Side-chain preferences of a minibinder against a RadC-like JAB domain

A site that mixes hydrophobic and charged groups poses a double problem: a binder must shield the nonpolar side chains from water without burying the charges unpaired. Such a site lies on the RadC-like JAB domain-containing protein from Bacteroidales, approached here by a helical minibinder of 94 residues. Every structure and binding effect described is a computational prediction, not a measurement.

Target sequence: MNEQVKLPVVELVYRRKPSKKYKVESARDAYELLVSPFKDTIEHHISTRIILLNGSNRVLGVSTVSEGALSYNITDVRFILQLAILSNCKGVIICINQPSGDLEPAKLDDELVEQVKIALSYVDIDLLDYILYCEDNYYSYSDNGKL

Starting binder sequence: SEELRERLERLYSDISRYHDEAEEALEDADDEDREELEAFISNFGIQAVLAEILLELLADGEDEERLAANADLFEEKFEELLAAFKKFMKRRRR

Here is the predicted structure of the unmutated complex.
């Protein structure tokens, strides 16, 4: 079983029971969940994190998928699938910090979104959102009709 | 659990074979067929990864009943992809 990054506010690791405290019902909820605990990294390097949700939008876990490099490949999809299946989640949100502050979706973002959405569909799990964010702002694929 | 493991191993083997077939077909593909073949290659690749994950979780002693339900849905999706691929390959050879 993988060790998970601990959040300063909450120790969210892969769990079989949902968080009693944290619920994510909007892109802003997802953004706010991640902004404070990772503030130091938001300004310095790109990282990819996922939020795992049950059918009532309660947080089952948060995991860092990658740090220091913006790229997708089958390995990133593999890790997301593994965590999603282990957590028995019903929804996944992908969150990418962009230290440049450029929140415009790139081709690589569109490709990762499509691949993860397809992969999760094989096990009846929804990709609920894909969020690009920086210190003061975010861009949600779902809010902008790109999901 | 032996039955589920054999089922998943067979599924992985089948997916891998069709993934290879799609890659071989790409070598001779024209521009129109190339995009569709690349999509099949990508989708078979993702399914191969899923089969490996389910096998690993089964070996680790994860909830077999839940894994069997995942395998049921997964196999249904594989059969759909395979049917589409076979129809495409038949049409392509004409």
């Amino acid at each position: 079983m993988n060790e998970q990054v601990k959040l300063p506010v909450v120790e969210l690791v892969y769990r079989r029971k949902p968080s009693k405290k944290y619920k994510v019902e909007s892109a802003r909820d997802a953004y706010e969940l991640l902004v404070s605990p990772f503030k130091d990294t938001i300004e310095h390097h790109i990282s990819t994190r996922i939020i795992l949700l049950n059918g009532s939008n309660r947080v089952l876990g948060v995991s860092t998928v990658s740090e220091g490099a913006l790229s997708y490949n089958i390995t990133d999809v593999r890790f997301i699938l593994q965590l999603a299946i282990l957590s028995n989640c019903k929804g996944v949100i992908i969150c990418i910090n962009q230290p440049s502050g450029d929140l415009e979706p790139a081709k690589l973002d569109d490709e990762l979104v499509e691949q993860v959405k397809i992969a999760l569909s094989y096990v009846d799990i929804d990709l609920l959102d894909y969020i690009l964010y920086c210190e003061d702002n975010y861009y949600s694929y779902s809010d902008n009709g790109k999901l | 659990s032996e039955e589920l493991r054999e089922r998943l191993e067979r599924l992985y083997s089948d997916i891998s074979r069709y993934h290879d077939e799609a890659e071989e077909a790409l070598e001779d593909a024209d521009d129109e067929d190339r995009e569709e073949l690349e999509a099949f290659i990508s989708n078979f690749g993702i399914q191969a990864v899923l089969a490996e994950i389910l096998l690993e979780l089964l070996a680790d002693g994860e909830d077999e009943e839940r894994l069997a339900a995942n395998a049921d849905l997964f196999e249904e999706k594989f059969e759909e992809l395979l049917a589409a691929f076979k129809k495409f390959m038949k049409r392509r050879r004409r």

In the starting model, binder helix 2 lies along a helical surface of the target that includes Leu81, Ile85, Leu86, Ala119, Tyr122 and Val123, while binder Glu52 and Glu56 pair with target Arg78. Binder helix 3 and the preceding loop add further contacts. All mutations are in the binder, and each trial is made on the running best, initially the starting design.

1. The predicted affinity conferred by I46F falls far below that of the running best. Binder Ile46, in helix 2, packs against target Ala119 and Tyr122, whereas the variant cannot be placed reliably on the target. A rigid ring may fit this space less well than a branched aliphatic chain.

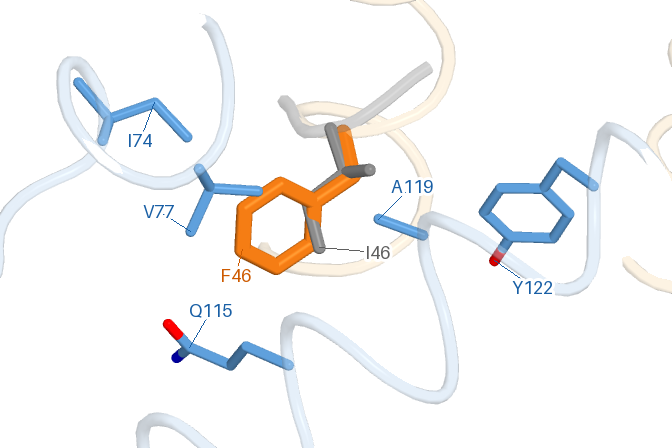
I46F near target Gln115, Ala119 and Tyr122, with the old side chain gray, the new one orange and target residues blue. Only one of the repeated predictions is pictured each time, with dashes for its possible hydrogen bonds; the text follows the consensus of the predictions, so the two can differ.

2. K77N, compared with the running best, is predicted to reduce affinity sharply. Binder Lys77, in helix 3, rests against target Tyr122, and no dependable complex emerges without it. Asparagine probably lacks the reach and the methylene groups to cover that ring.

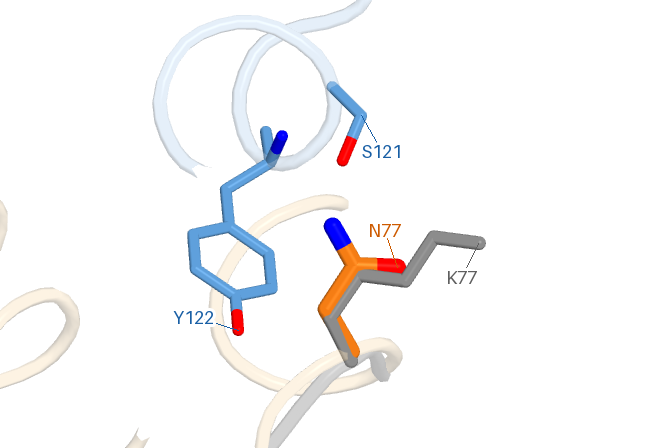
K77N, overlaid on the earlier pose, beside target Ser121 and Tyr122.

3. Where I53Y is made, the modelled affinity drops steeply. Binder Ile53 sits in helix 2 against target Arg78, Leu81 and Gln82. The variant's placement is uncertain, but a bulky phenol at so central a position could hold the helices apart.

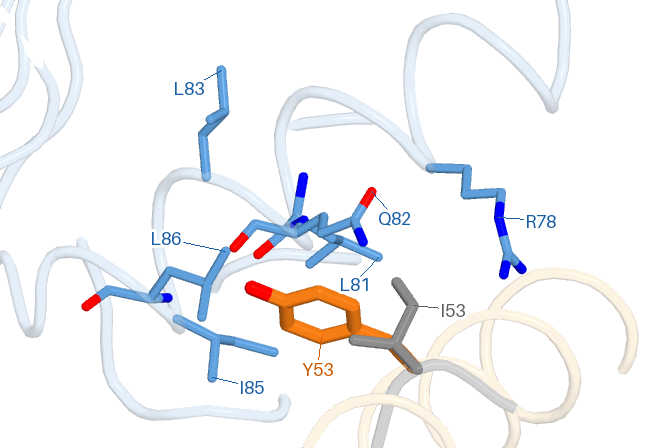
I53Y, overlaid on the earlier pose, among target Arg78, Leu81, Gln82 and Ile85.

4. Q47D+L57F+R66E likely makes a much looser binder than the running best. Originally, binder Gln47 touches target Tyr122, binder Leu57 covers target Ile85 and Leu86, and binder Arg66 hydrogen-bonds to the backbone of target Ile85 while touching target Asn88. No clear binding mode survives. New carboxylates beside nonpolar surface may be costly, though no single mutation can be blamed.

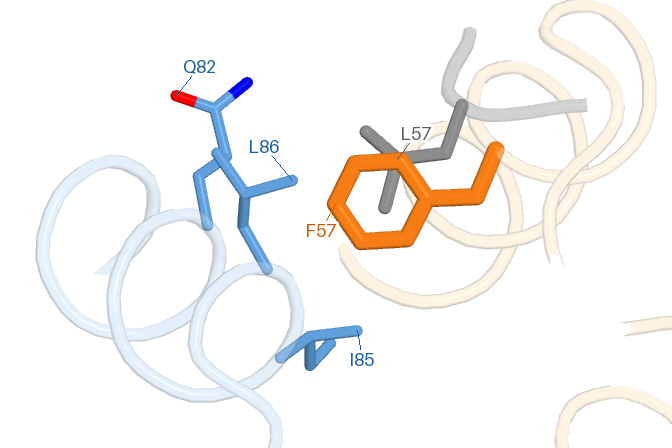
L57F with target Gln82, Ile85 and Leu86.

5. The computed affinity conferred by I53E+E56H+E62I trails that of the running best by a wide margin, and the complex is poorly defined. The set puts a charge at hydrophobic binder position 53, removes the acid that pairs binder position 56 with target Arg78, and replaces the binder's loop residue Glu62, which lies against target Leu86. Any of these could contribute.

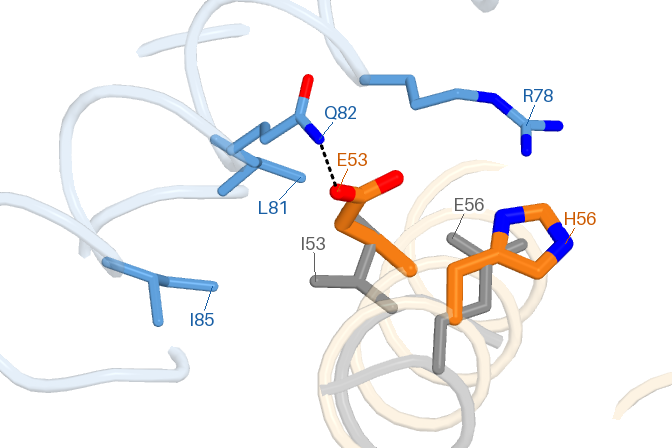
I53E+E56H facing target Arg78, Leu81, Gln82 and Ile85.

6. E56V is predicted to weaken binding greatly, again leaving the pose unresolved. Here the mutation of binder Glu56 stands alone. Valine cannot form its salt bridge with target Arg78 and is also a poorer helix former, so binder Glu52 apparently cannot compensate for the change.

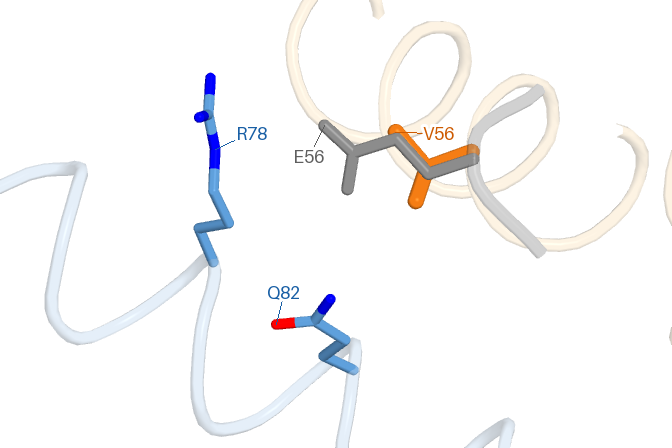
E56V opposite target Arg78 and Gln82.

7. With L54K, the expected affinity falls heavily. Binder Leu54, in helix 2, packs against target Ile85, and the lysine variant finds no convincing position. Stripping water from an ammonium group beside this nonpolar residue is a plausible penalty. The starting design remains the running best.

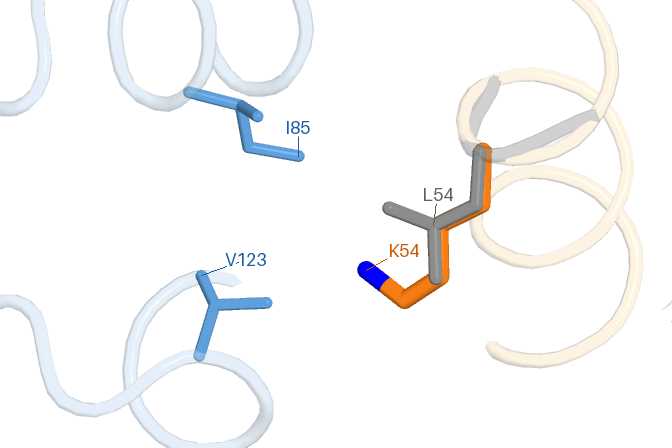
L54K, overlaid on the earlier pose, near target Ile85 and Val123.

8. L73I likely makes a tighter binder than the running best. Binder Leu73, in helix 3, touches target Tyr122, Val123 and Asp124, while isoleucine keeps only Val123 and Asp124. Binder Asn70 also loses its packing against target Val123. The contacts therefore do not explain the gain, although the β-branched shape may fit better. L73I is carried forward.

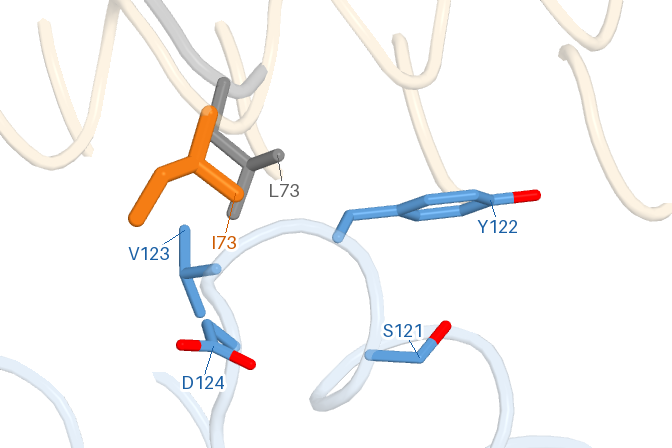
L73I beside target Tyr122, Val123 and Asp124.

9. The predicted affinity conferred by Q47Y+I53N+N70S lies far beneath that of the running best, with no trustworthy complex. Binder Gln47 contacts target Tyr122, and binder Asn70 now only grazes target Ile85 and Val123. Placing a small polar amide where binder Ile53 meets target Leu81 is a reasonable suspect, but it is not isolated.

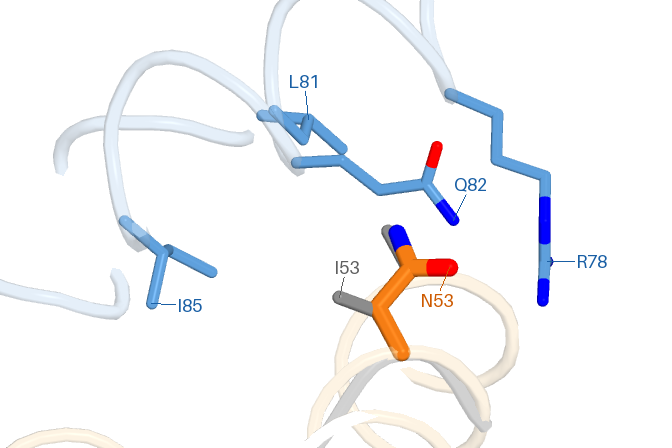
I53N, overlaid on the earlier pose, with target Arg78, Leu81, Gln82 and Ile85.

10. Q47F+R66M+F74L, compared with the running best, is predicted to enhance affinity. Binder Phe47 keeps the contact with target Tyr122 and offers it an aromatic surface. In helix 3, binder Met66 gives up the hydrogen bond to the backbone of target Ile85, and binder Leu74 loses a backbone hydrogen bond with target Tyr122; both now only brush the target. Elsewhere, binder Asn43 gains a hydrogen bond to target Tyr122, and binder Glu62 settles against target Tyr14. The benefit may come from this readjustment, but the credit cannot be divided. All three mutations are carried forward.

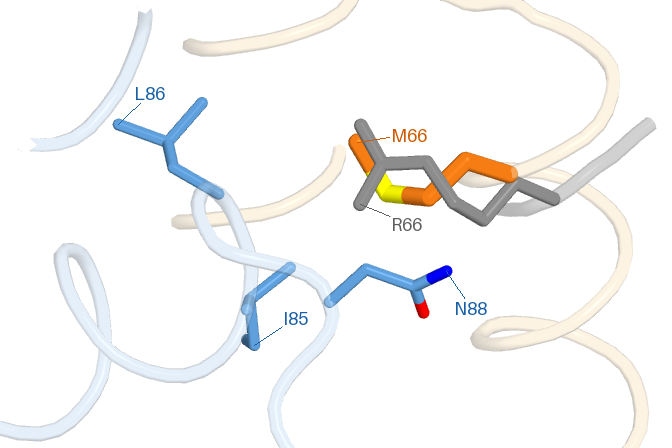
R66M near target Ile85, Leu86 and Asn88.

11. Where L37A+L57Y+D60A is made, the modelled affinity is roughly preserved. Binder positions 37 and 60 have no persistent target contact before or after. Binder Tyr57 still covers target Ile85 and Leu86, and adds packing and a hydrogen bond to the backbone at target Gln82. Binder Leu50, Ile53 and Met66 also gain contacts, but binder Glu62 no longer packs against target Tyr14. These effects may cancel, and the set is not kept.

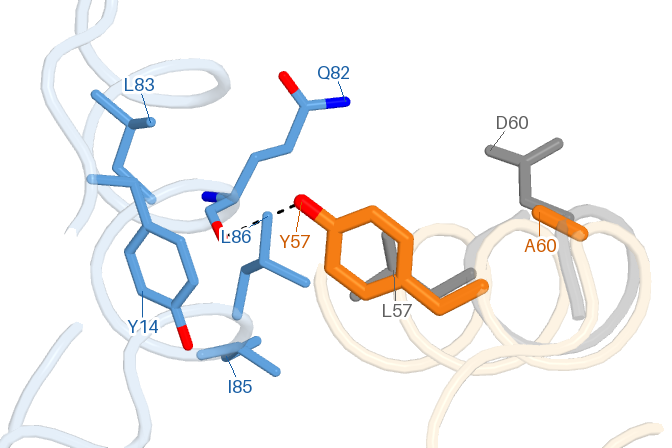
L57Y+D60A with target Tyr14, Gln82, Ile85 and Leu86.

12. L54F+E62Y+I73L likely yields a far looser binder than the running best. Binder Phe54 reaches target Val123 as well as Ile85, and binder Leu73 touches the same residues as the isoleucine it replaces. Binder Tyr62 stays against target Tyr14 and Leu86 but lacks the glutamate's hydrogen bond to Tyr14. That loss and the reversal of the mutation from trial 8 may both count.

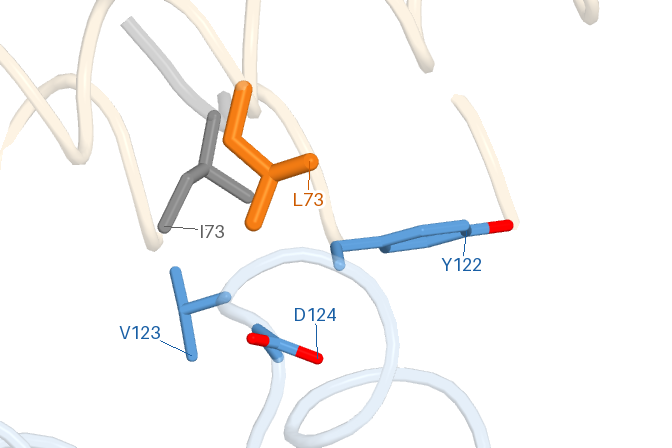
I73L beside target Tyr122, Val123 and Asp124.

13. The computed affinity conferred by I46F, now made on the updated design, trails the running best by a long way. This time the complex is defined: binder Phe46 retains target Ala119 and Tyr122 and extends to Gln115 and Ile118. Binder Leu50 gains target Val123, while binder Glu62 loses its packing on target Tyr14. Together with trial 1, this suggests that the ring disturbs the fit despite touching more of the target.

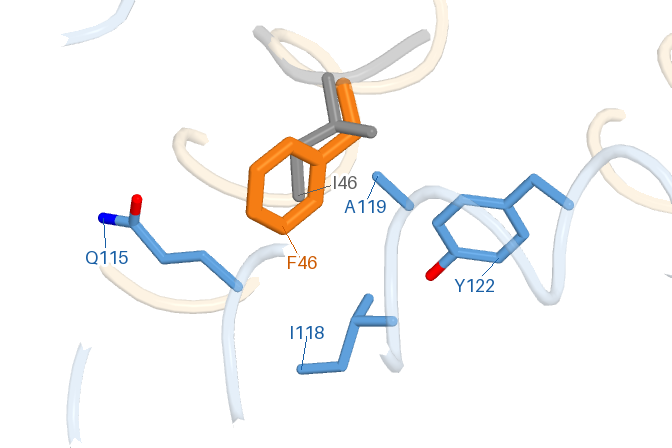
I46F against target Gln115, Ile118, Ala119 and Tyr122.

14. E52D+L54V+E56W is predicted to reduce affinity severely, and the binder's position becomes uncertain. Of the binder acids paired with target Arg78, one is shortened and the other replaced by an indole, while the side chain covering target Ile85 shrinks. The result agrees with trials 6 and 7 without separating the causes.

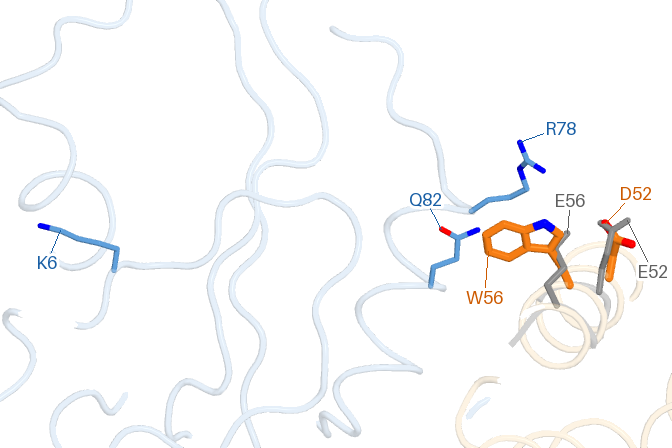
E52D+E56W around target Arg78 and Gln82.

15. Under D28E+I46Y+F47Q, the expected affinity drops steeply and no reliable pose remains. Binder Asp28, in helix 1, makes no lasting target contact. The other mutations put a ring back opposite target Ala119 and remove the phenylalanine lying against target Tyr122. The I46F results make binder Tyr46 a likely contributor.

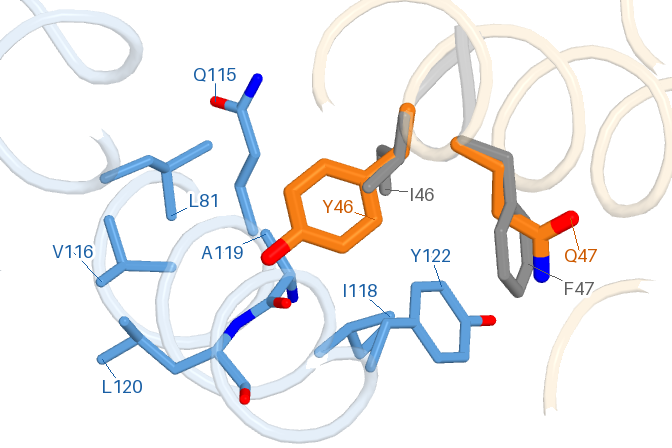
I46Y+F47Q, overlaid on the earlier pose, near target Ile118, Ala119 and Tyr122.

16. L57A+L74F+K77Q likely makes the binder much looser than the running best, with no well-defined complex. Alanine offers little to cover target Ile85 and Leu86, and binder Leu74, only lightly touching target Tyr122, reverts to phenylalanine. Binder Lys77 by now both packs on target Tyr122 and forms a salt bridge with target Asp124, which neutral glutamine cannot reproduce. Lost packing and lost charge may both matter.

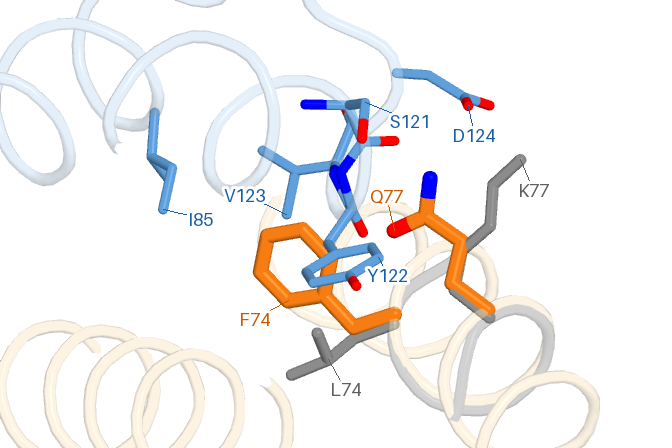
L74F+K77Q, overlaid on the earlier pose, beside target Tyr122, Val123 and Asp124.

17. The predicted affinity conferred by N43K+A59P+E62D trails that of the running best. Binder Lys43 only skims target Tyr122, to which the asparagine hydrogen-bonds. Binder Asp62, apparently too short, loses hold of target Tyr14 and Leu86. Binder Pro59, like the alanine before it, makes no stable contact but could distort the end of helix 2. New packing of binder Met66 on target Asn88 does not make up the difference.

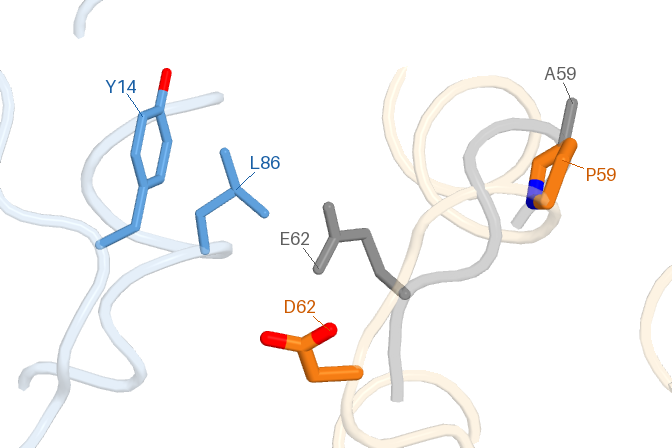
A59P+E62D near target Tyr14 and Leu86.

18. I46A+F47Q+L50I, compared with the running best, is predicted to lower affinity greatly. Binder Ala46 and Gln47 keep their target partners but offer less nonpolar surface. Binder position 50 still touches target Leu81 but trades Tyr122 for Ala119 and Val123. Binder Asn43 gains packing on target Tyr122, and binder Glu62 loses its packing on target Tyr14. Thinner coverage of target Tyr122 may account for the decline.

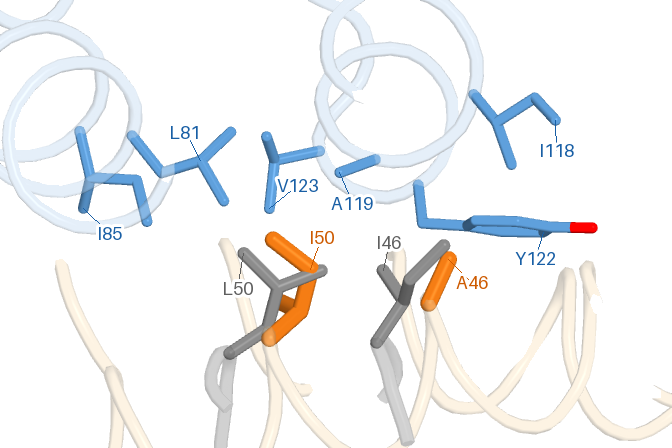
I46A+L50I among target Leu81, Ala119, Tyr122 and Val123.

The best design overall is that of trial 10, carrying Q47F+R66M+L73I+F74L. Its interface is modelled with confidence, and its predicted affinity far exceeds that of the starting design.

Final binder sequence: SEELRERLERLYSDISRYHDEAEEALEDADDEDREELEAFISNFGIFAVLAEILLELLADGEDEEMLAANADILEEKFEELLAAFKKFMKRRRR

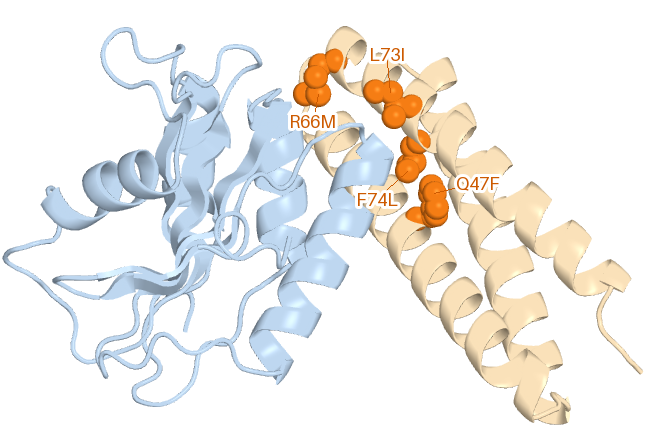
The final complex, with the target pale blue, the binder pale orange and the side chains that differ from the start as orange spheres.

The predictions favor a closely fitted aliphatic face on binder helix 2: Ile46 against target Ala119 and Tyr122, Leu50 and Ile53 against target Leu81, and Leu54 and Leu57 against target Ile85. Tyrosine appears tolerable at binder position 57, at least within the set tried. Target Tyr122 is further surrounded by binder Phe47, a hydrogen bond from binder Asn43 and the long chain of binder Lys77, while isoleucine is preferred to leucine at binder position 73, beside target Val123.

Around this core, the models favor long, complementary side chains: binder Glu52 and Glu56 for target Arg78, binder Glu62 for target Tyr14, and binder Lys77 for target Asp124. Single mutations argue against phenylalanine at binder position 46, tyrosine at 53, lysine at 54, valine at 56 and asparagine at 77. Combined mutations suggest, less firmly, avoiding polar residues at 53 and smaller side chains at 46, 57 and 62. Additional contacts alone are a poor guide to predicted affinity at this site.